The target is a probable bacterial branched-chain-amino-acid aminotransferase, and the starting design is a 63-residue minibinder.

Target: MDSVFNYISENLAIKQKQDLEFPFMDYGFLYGYGLFETIRVENKSPILLQEHINRIRSGAIILDIPLDYSDEEITNTIQELIQKNDSDEGILNIYLTPGNRTEDPAKSIVTQPLFLCALRKWPGYKLNQRLRLDLRQQSFQKIQLDQFKSLSWMKNMLENRLSNDFDDVVLYDEDQVLLETSRSNIIFIKGKTLIVPDSNVILKGTVRDLVIKNANEFGYDCDVREVLVAEMEEFDEMFLTNSLRGIILVESCGFELTLRSQDQTLIIQEKVIEIFKKSKVFI

Starting design: MEEITSRSPLRRLIREYWDELGDNGRTAVLLYIADFPGVDLDEVTVNDLFDFYLEVVSEAGIN

In silico complex, binder last:
């Protein structure tokens, strides 16, 4: 909590964080009816900002929450926010909610939407830290709503806490279909093919989609499909993706995966870092 | 002033509005108390709870 920078943006108005007063009966808080994004800031530039904006707009359409600010207005406000906090490195959070609860939600869920942007200090993740992963069936069943980055995120939080002896947990469903981790997407390498787990109940991350989009430039075919737990022994390498760490190395996944070289993963990581550098939003 | 706001003590939210919080809101309160055992509910605000909830959710959701 003490990692939050002093300036925030509420509905594009920059103010000090102590001046923020949340809507008392906000639907995002009461029911998790809202959307959020978590974005890495590096060299005063938010990584993949346009992709994050696109994702929150897509969710806003589905949840029927107005987002009436243009991409330029949002981007300019974020640039000002980063400059005002004087942060080269950080985590940018964006939240969108319908505001206070209405008297008749069947008619309308929207009062005064809250569009909130905040910056937090970068925790200093090590580039090549390898993660130890648990591997188990989900304890909380995912549904189609989980493909959206909504404030109803507690299932993933609880999955992570149930595997608290590990850095993260790889989850699969009742049919042994691999899904995602509590914090990240999963990608495998077999020969010159990237195998990407697909499902209508996972959140499709911005870095996952970047890897898919650029697979051919990286020298790989890309196979986006349902993947079974039993297939994991046949793959050469495995890595995770998320918006803060990019490409994440894995030390172990359960007790059945043996440690392997991640040489191809490291090459992909370098290429993704190069893309992040070329995609600067602010100078 | 008698009306509750997000600057009011968290104890007042719990005492007066528990049934109106919904399952998500009540779970957020319980997570807060579990993560900060022994906190004085008269010295923290409803805003502090909302800040806590948003931060915890956004730390968990990073794909």
């Amino acid at each position: 909590m003490d990692s939050v920078f002093n300036y925030i943006s509420e509905n594009l108005a920059i103010k000090q964080k102590q001046d923020l007063e949340f809507p008392f009966m906000d639907y995002g808080f009461l029911y998790g009816y809202g959307l959020f994004e978590t974005i890495r800031v590096e060299n005063k530039s938010p990584i993949l900002l346009q992709e994050h904006i696109n994702r929150i707009r897509s969710g806003a359409i589905i949840l029927d929450i107005p987002l009436d600010y243009s991409d330029e207005e949002i981007t300019n406000t974020i640039q000002e926010l980063i400059q005002k906090n004087d942060s080269d490195e950080g985590i940018l959070n964006i939240y969108l909610t319908p505001g206070n609860r209405t008297e008749d939600p069947a008619k309308s869920i929207v009062t005064q939407p809250l569009f909130l942007c905040a910056l937090r200090k970068w925790p200093g993740y090590k580039l090549n830290q390898r993660l130890r992963l648990d591997l188990r069936q989900q304890s909380f069943q995912k549904i189609q709503l989980d493909q959206f980055k909504s404030l109803s995120w507690m299932k993933n939080m609880l999955e992570n806490r149930l595997s608290n002896d590990f850095d993260d947990v790889v989850l699969y469903d009742e049919d042994q279909v691999l899904l995602e981790t509590s914090r990240s997407n999963i990608i495998f390498i077999k020969g010159k093919t990237l195998i990407v787990p697909d499902s209508n109940v996972i959140l499709k991350g911005t870095v996952r989609d970047l890897v898919i989009k650029n697979a051919n430039e990286f020298g790989y075919d890309c196979d986006v499909r349902e993947v079974l737990v039993a297939e994991m022994e046949e793959f050469d390498e495995m890595f995770l993706t998320n918006s803060l760490r990019g490409i994440i190395l894995v030390e172990s996944c359960g007790f059945e995966l043996t440690l392997r070289s991640q040489d191809q993963t490291l090459i992909i990581q370098e290429k993704v870092i190069e893309i992040f550098k070329k995609s600067k939003v602010f100078i | 002033m008698e009306e509750i706001t997000s600057r009011s003590p968290l104890r007042r939210l719990i005492r007066e509005y528990w049934d109106e919080l919904g399952d998500n809101g009540r779970t957020a309160v319980l997570l807060y108390i579990a993560d900060f055992p022994g906190v004085d509910l008269d010295e923290v605000t409803v805003n502090d709870l909302f800040d806590f909830y948003l931060e915890v959710v956004s730390e968990a959701g990073i794909n």

The binder's three helices cover a largely hydrophobic surface that includes the target's Phe22, Phe24, Phe29 and Met154. Its tail, Gly61 to Asn63, reaches among the target's Lys149, Glu180, Arg183 and Ser243. All structures and outcomes here come from computation, not laboratory measurement. Each step changes the binder and is compared with the baseline, the best design so far.

## Step 1: Positions 5 and 61

What follows from Thr5 to Val with Gly61 to Glu?

Result: Predicted affinity is lower. Position 5 only grazes the target either way. In the tail, Glu61 loses glycine's backbone hydrogen bond to the target's Thr38 and brings a negative charge near its Glu180, a plausible cost.

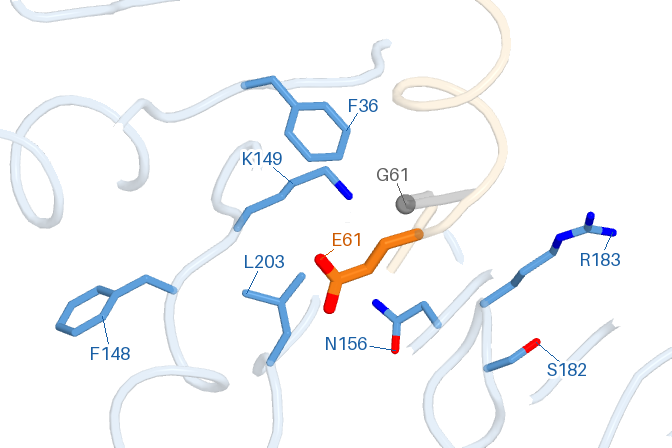
Gly61 to Glu near Lys149, Arg183 and Leu203, with the old residue gray, the new orange and the target's residues blue. In every panel, a dashed line is a polar contact in that particular model; a bond that most other predictions lack is treated as absent in the text.

## Step 2: Positions 56 and 61

How do Val56 to Phe and Gly61 to Asn fare?

Result: Predicted binding is weaker. Phe56 keeps valine's contact with the target's Met157 and also reaches Arg161. Asn61, though uncharged, again loses the bond to the target's Thr38, suggesting that a side chain here disturbs the tail's fit.

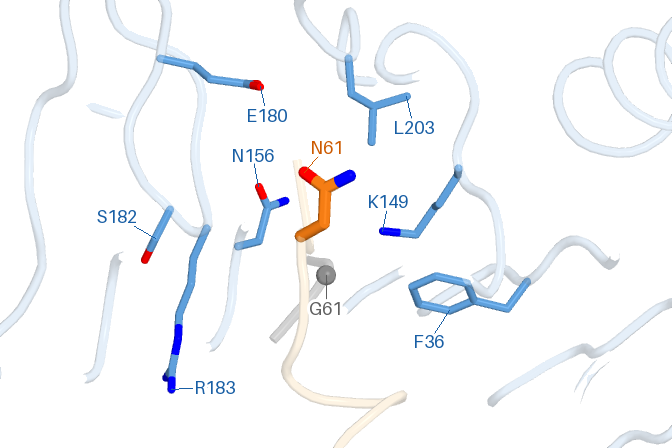
Gly61 to Asn near the target's Lys149, Glu180 and Leu203.

## Step 3: Position 63

What does Asn63 to Gln do?

Result: The modelled interface deteriorates. The longer amide still hydrogen-bonds to the target's Glu180 and now touches Asn185, but the backbone bond to its Lys149 disappears. The extra length may displace the chain's end.

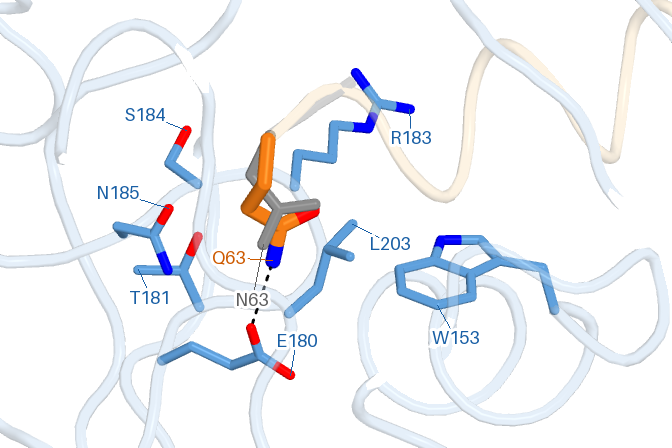
Asn63 to Gln among the target's Glu180, Arg183 and Asn185.

## Step 4: Positions 24 and 62

What about Asn24 to His with Ile62 to Gln?

Result: Predicted affinity falls. In helix 2, His24 touches more of the target but gives up asparagine's hydrogen bond to the target's Phe29 backbone. Gln62 gains bonds to the target's Arg183 and Asn242 while leaving Thr38. Either change could be responsible.

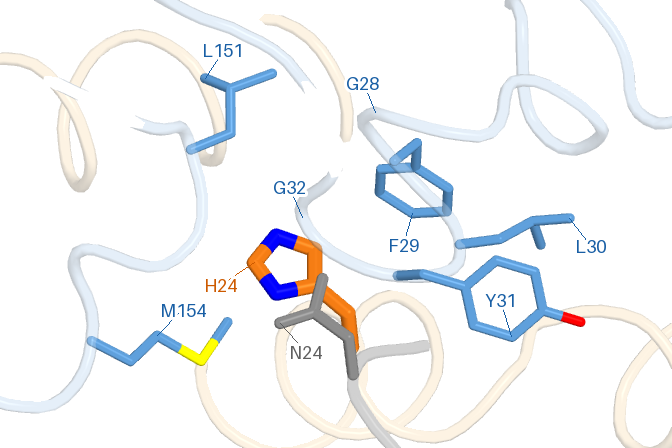
Asn24 to His beside the target's Phe29, Leu30 and Tyr31.

## Step 5: Positions 24 and 63

How does the design respond to Asn24 to Ala and Asn63 to His?

Result: Predicted binding is much weaker. Ala24 has no polar group to bond with the target's Phe29 backbone. His63 forms new hydrogen bonds around the target's Thr181 and Ser184, but loses its backbone links to Arg55 and Lys149.

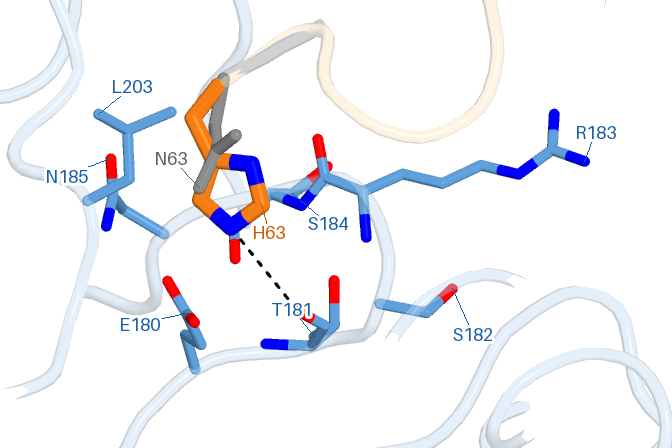
Asn63 to His among the target's Glu180, Thr181 and Ser184.

## Step 6: Positions 20 and 35

What comes of Glu20 to Tyr with Asp35 to Glu?

Result: The modelled interface worsens. Glu35 preserves the salt bridge to the target's Arg161. In helix 1, Tyr20 only brushes the target's Arg101, where glutamate made a salt bridge and a backbone hydrogen bond, so this is the likelier cause.

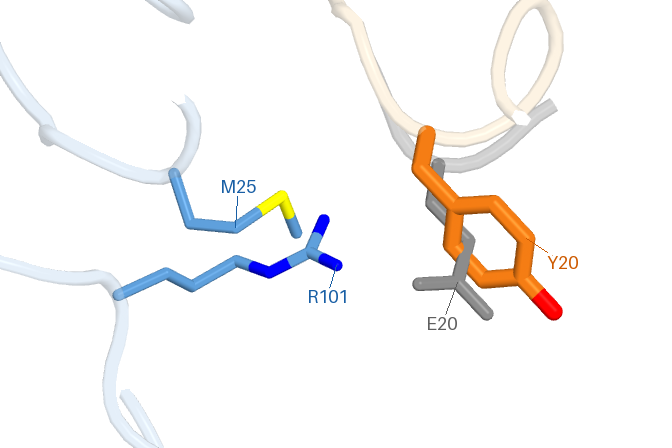
Glu20 to Tyr near the target's Met25 and Arg101.

## Step 7: Position 63

What happens with Asn63 to Tyr?

Result: Predicted affinity is far lower. The ring spreads along the target's Glu180 to Asn185, yet the backbone bond to its Lys149 is lost, as with glutamine and histidine. Broader contact apparently cannot compensate for a poorly seated tail.

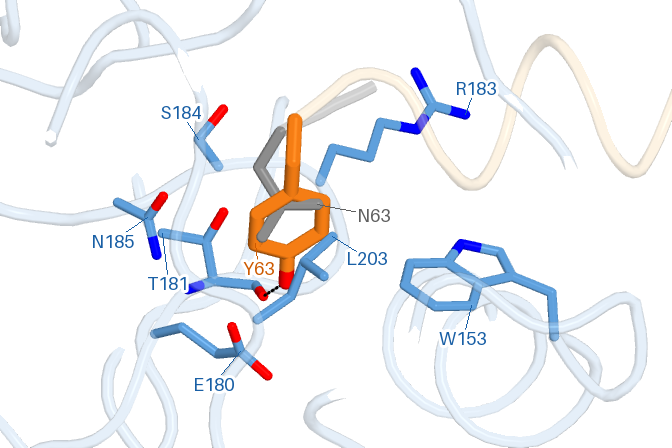
Asn63 to Tyr among the target's Glu180, Arg183 and Asn185.

## Step 8: Positions 20 and 51

How do Glu20 to Val and Asp51 to Leu compare?

Result: Predicted binding weakens. In helix 3, Leu51 meets the target's Leu20, whereas aspartate made little contact. Val20, like tyrosine before it, forfeits both bonds to the target's Arg101, which may outweigh that hydrophobic gain.

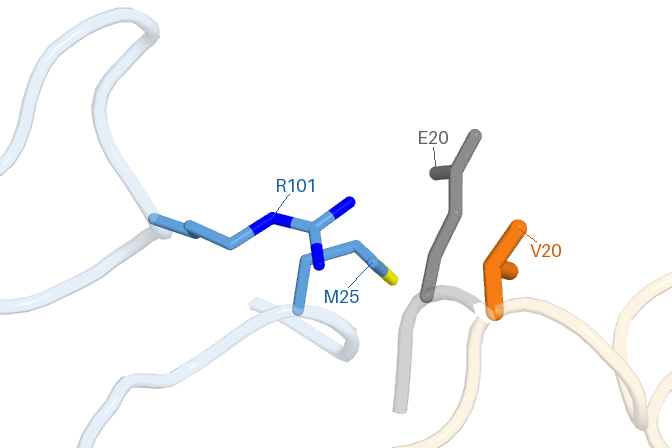
Glu20 to Val near the target's Met25 and Arg101.

## Step 9: Positions 62 and 63

What is the effect of Ile62 to Thr with Asn63 to Ile?

Result: The modelled interface improves, and both changes enter the baseline. Thr62 stays against the target's Leu244 and adds hydrogen bonds to Asn242 and the Arg183 backbone, as a small hydroxyl-bearing side chain can. Ile63 gives up bonds to the target's Glu180 and Arg183, but still rests against Leu203 and keeps its backbone links to Arg55 and Lys149. Neither change can be credited alone.

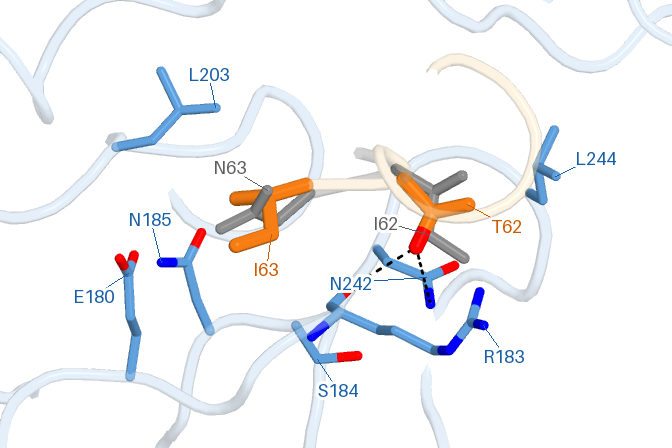
Ile62 to Thr and Asn63 to Ile among the target's Arg183, Leu203, Asn242 and Leu244.

## Step 10: Positions 6 and 53

Where do Ser6 to Asn and Tyr53 to Trp lead?

Result: Predicted affinity is higher, so both are carried forward. Asn6 keeps serine's hydrogen bond to the target's Phe22 backbone. In helix 3, Trp53 trades tyrosine's bond to the target's Leu151 backbone for wider contact with Phe22, Gly28, Phe29 and Leu151. The larger ring plausibly suits this greasy patch, though the changes are not separated.

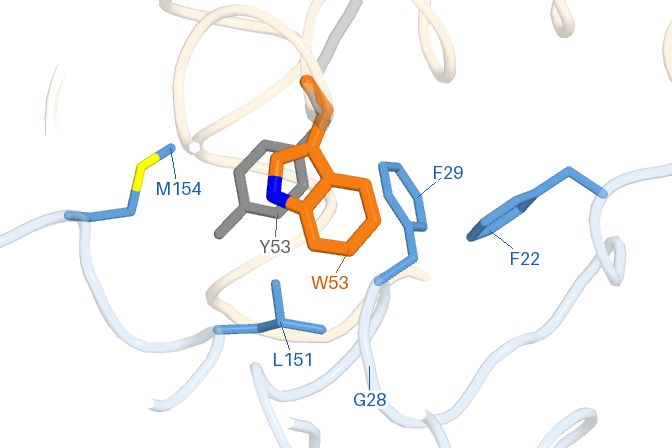
Tyr53 to Trp beside the target's Phe22, Phe29 and Leu151.

## Step 11: Positions 24 and 63

What about Asn24 to Tyr with Ile63 to Val?

Result: The modelled interface deteriorates sharply. Tyr24 reaches the target's Met154 but loses the bond to its Phe29 backbone. The shorter Val63 retains its backbone bonds but no longer touches the target's Glu180. Both may contribute.

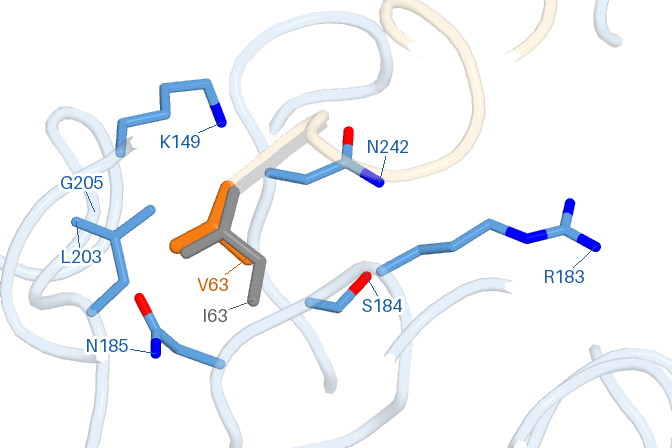
Ile63 to Val near the target's Lys149, Arg183 and Leu203.

## Step 12: Positions 28 and 54

What follows from Ala28 to Glu and Leu54 to His?

Result: Predicted binding is far weaker. Glu28 still touches the target's Phe29, placing a charge against a nonpolar ring. His54 stays with the target's Tyr95 but abandons Phe22 for Asn93 and Arg120. Both changes add polarity where hydrophobic contact seems preferred.

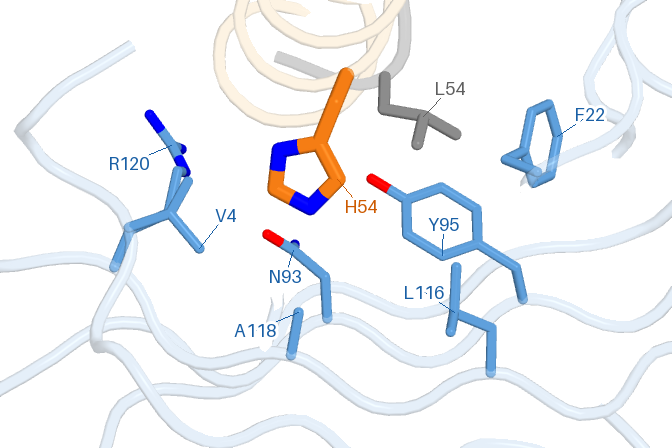
Leu54 to His among the target's Phe22, Asn93, Tyr95 and Arg120.

## Step 13: Position 62

How does Thr62 to Asp fare?

Result: Predicted affinity drops steeply. Asp62 gains a salt bridge with the target's Arg183 but loses threonine's hydrogen bonds to that residue's backbone and to Asn242. Stripping water from a carboxylate here may cost more than the bridge repays.

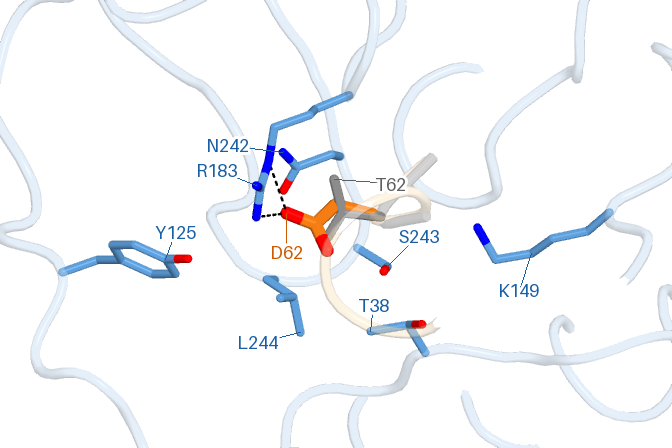
Thr62 to Asp among the target's Arg183, Asn242 and Leu244.

## Step 14: Positions 24 and 63

What do Asn24 to Pro and Ile63 to His do?

Result: The modelled interface is much poorer. Pro24 loses the hydrogen bonds to the target's Phe29 and Leu30. His63 again makes new polar contacts while losing the backbone link to the target's Lys149.

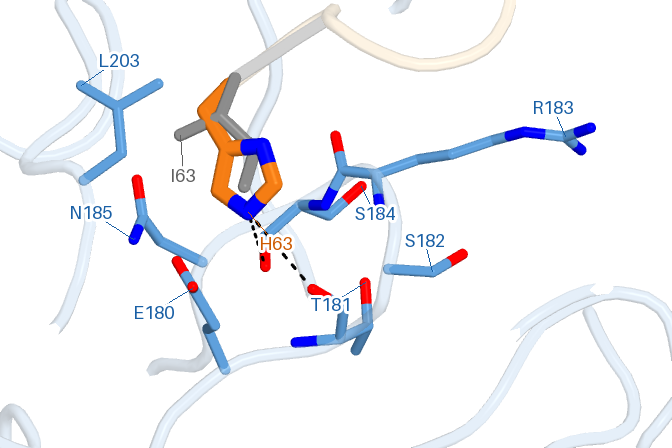
Ile63 to His among the target's Glu180, Arg183 and Ser184.

## Step 15: Position 47

What comes of Asn47 to Arg?

Result: Predicted binding is stronger, and the change is kept. In this baseline, helix 3's Asn47 no longer has a stable contact with the target. Arg47 lies against the target's Leu20 and hydrogen-bonds to the backbones of Lys17 and Leu20, probably helped by its long reach.

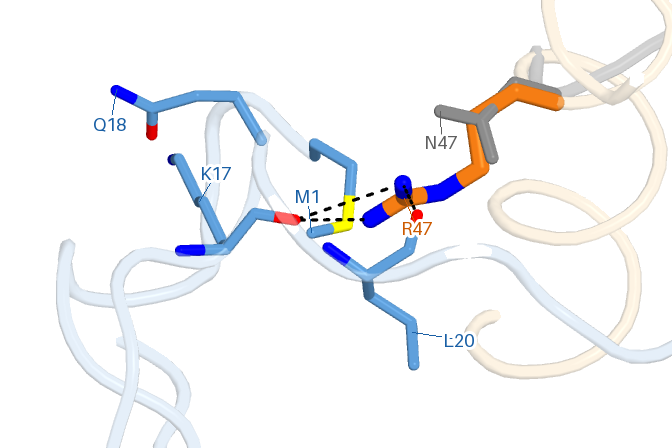
Asn47 to Arg beside the target's Lys17, Gln18 and Leu20.

## What the target wants

The best design carries Asn6, Arg47, Trp53, Thr62 and Ile63. Its interface is modelled with confidence, and its predicted affinity is far higher than the starting design's.

Final design: MEEITNRSPLRRLIREYWDELGDNGRTAVLLYIADFPGVDLDEVTVRDLFDFWLEVVSEAGTI

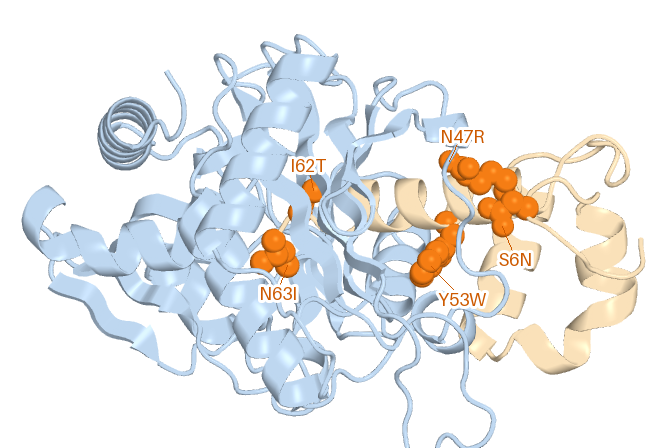
The final complex, with the target pale blue, the binder pale orange and the changed side chains as orange spheres.

The predictions favor a hydrophobic center, with the binder's Ala28, Phe50, Trp53 and Leu54 covering the target's Phe22, Phe24 and Phe29. Around it, they favor side chains that hydrogen-bond to the target's backbone: Asn6, Asn24 and Arg47. Keeping Glu20 near the target's Arg101 also appears useful, although only its backbone bond persists in the final model. The evidence for positions 6, 20, 24, 28, 53 and 54 comes entirely from paired changes.

In the tail, the predictions favor glycine at 61, small neutral threonine at 62 and, alongside it, isoleucine at 63, preserving backbone bonds to the target's Thr38, Arg55, Lys149 and Ser243. They argue against a side chain at 61, a negative charge at 62, glutamine or rings at 63, and added polarity at 28 and 54, even when such changes create new contacts.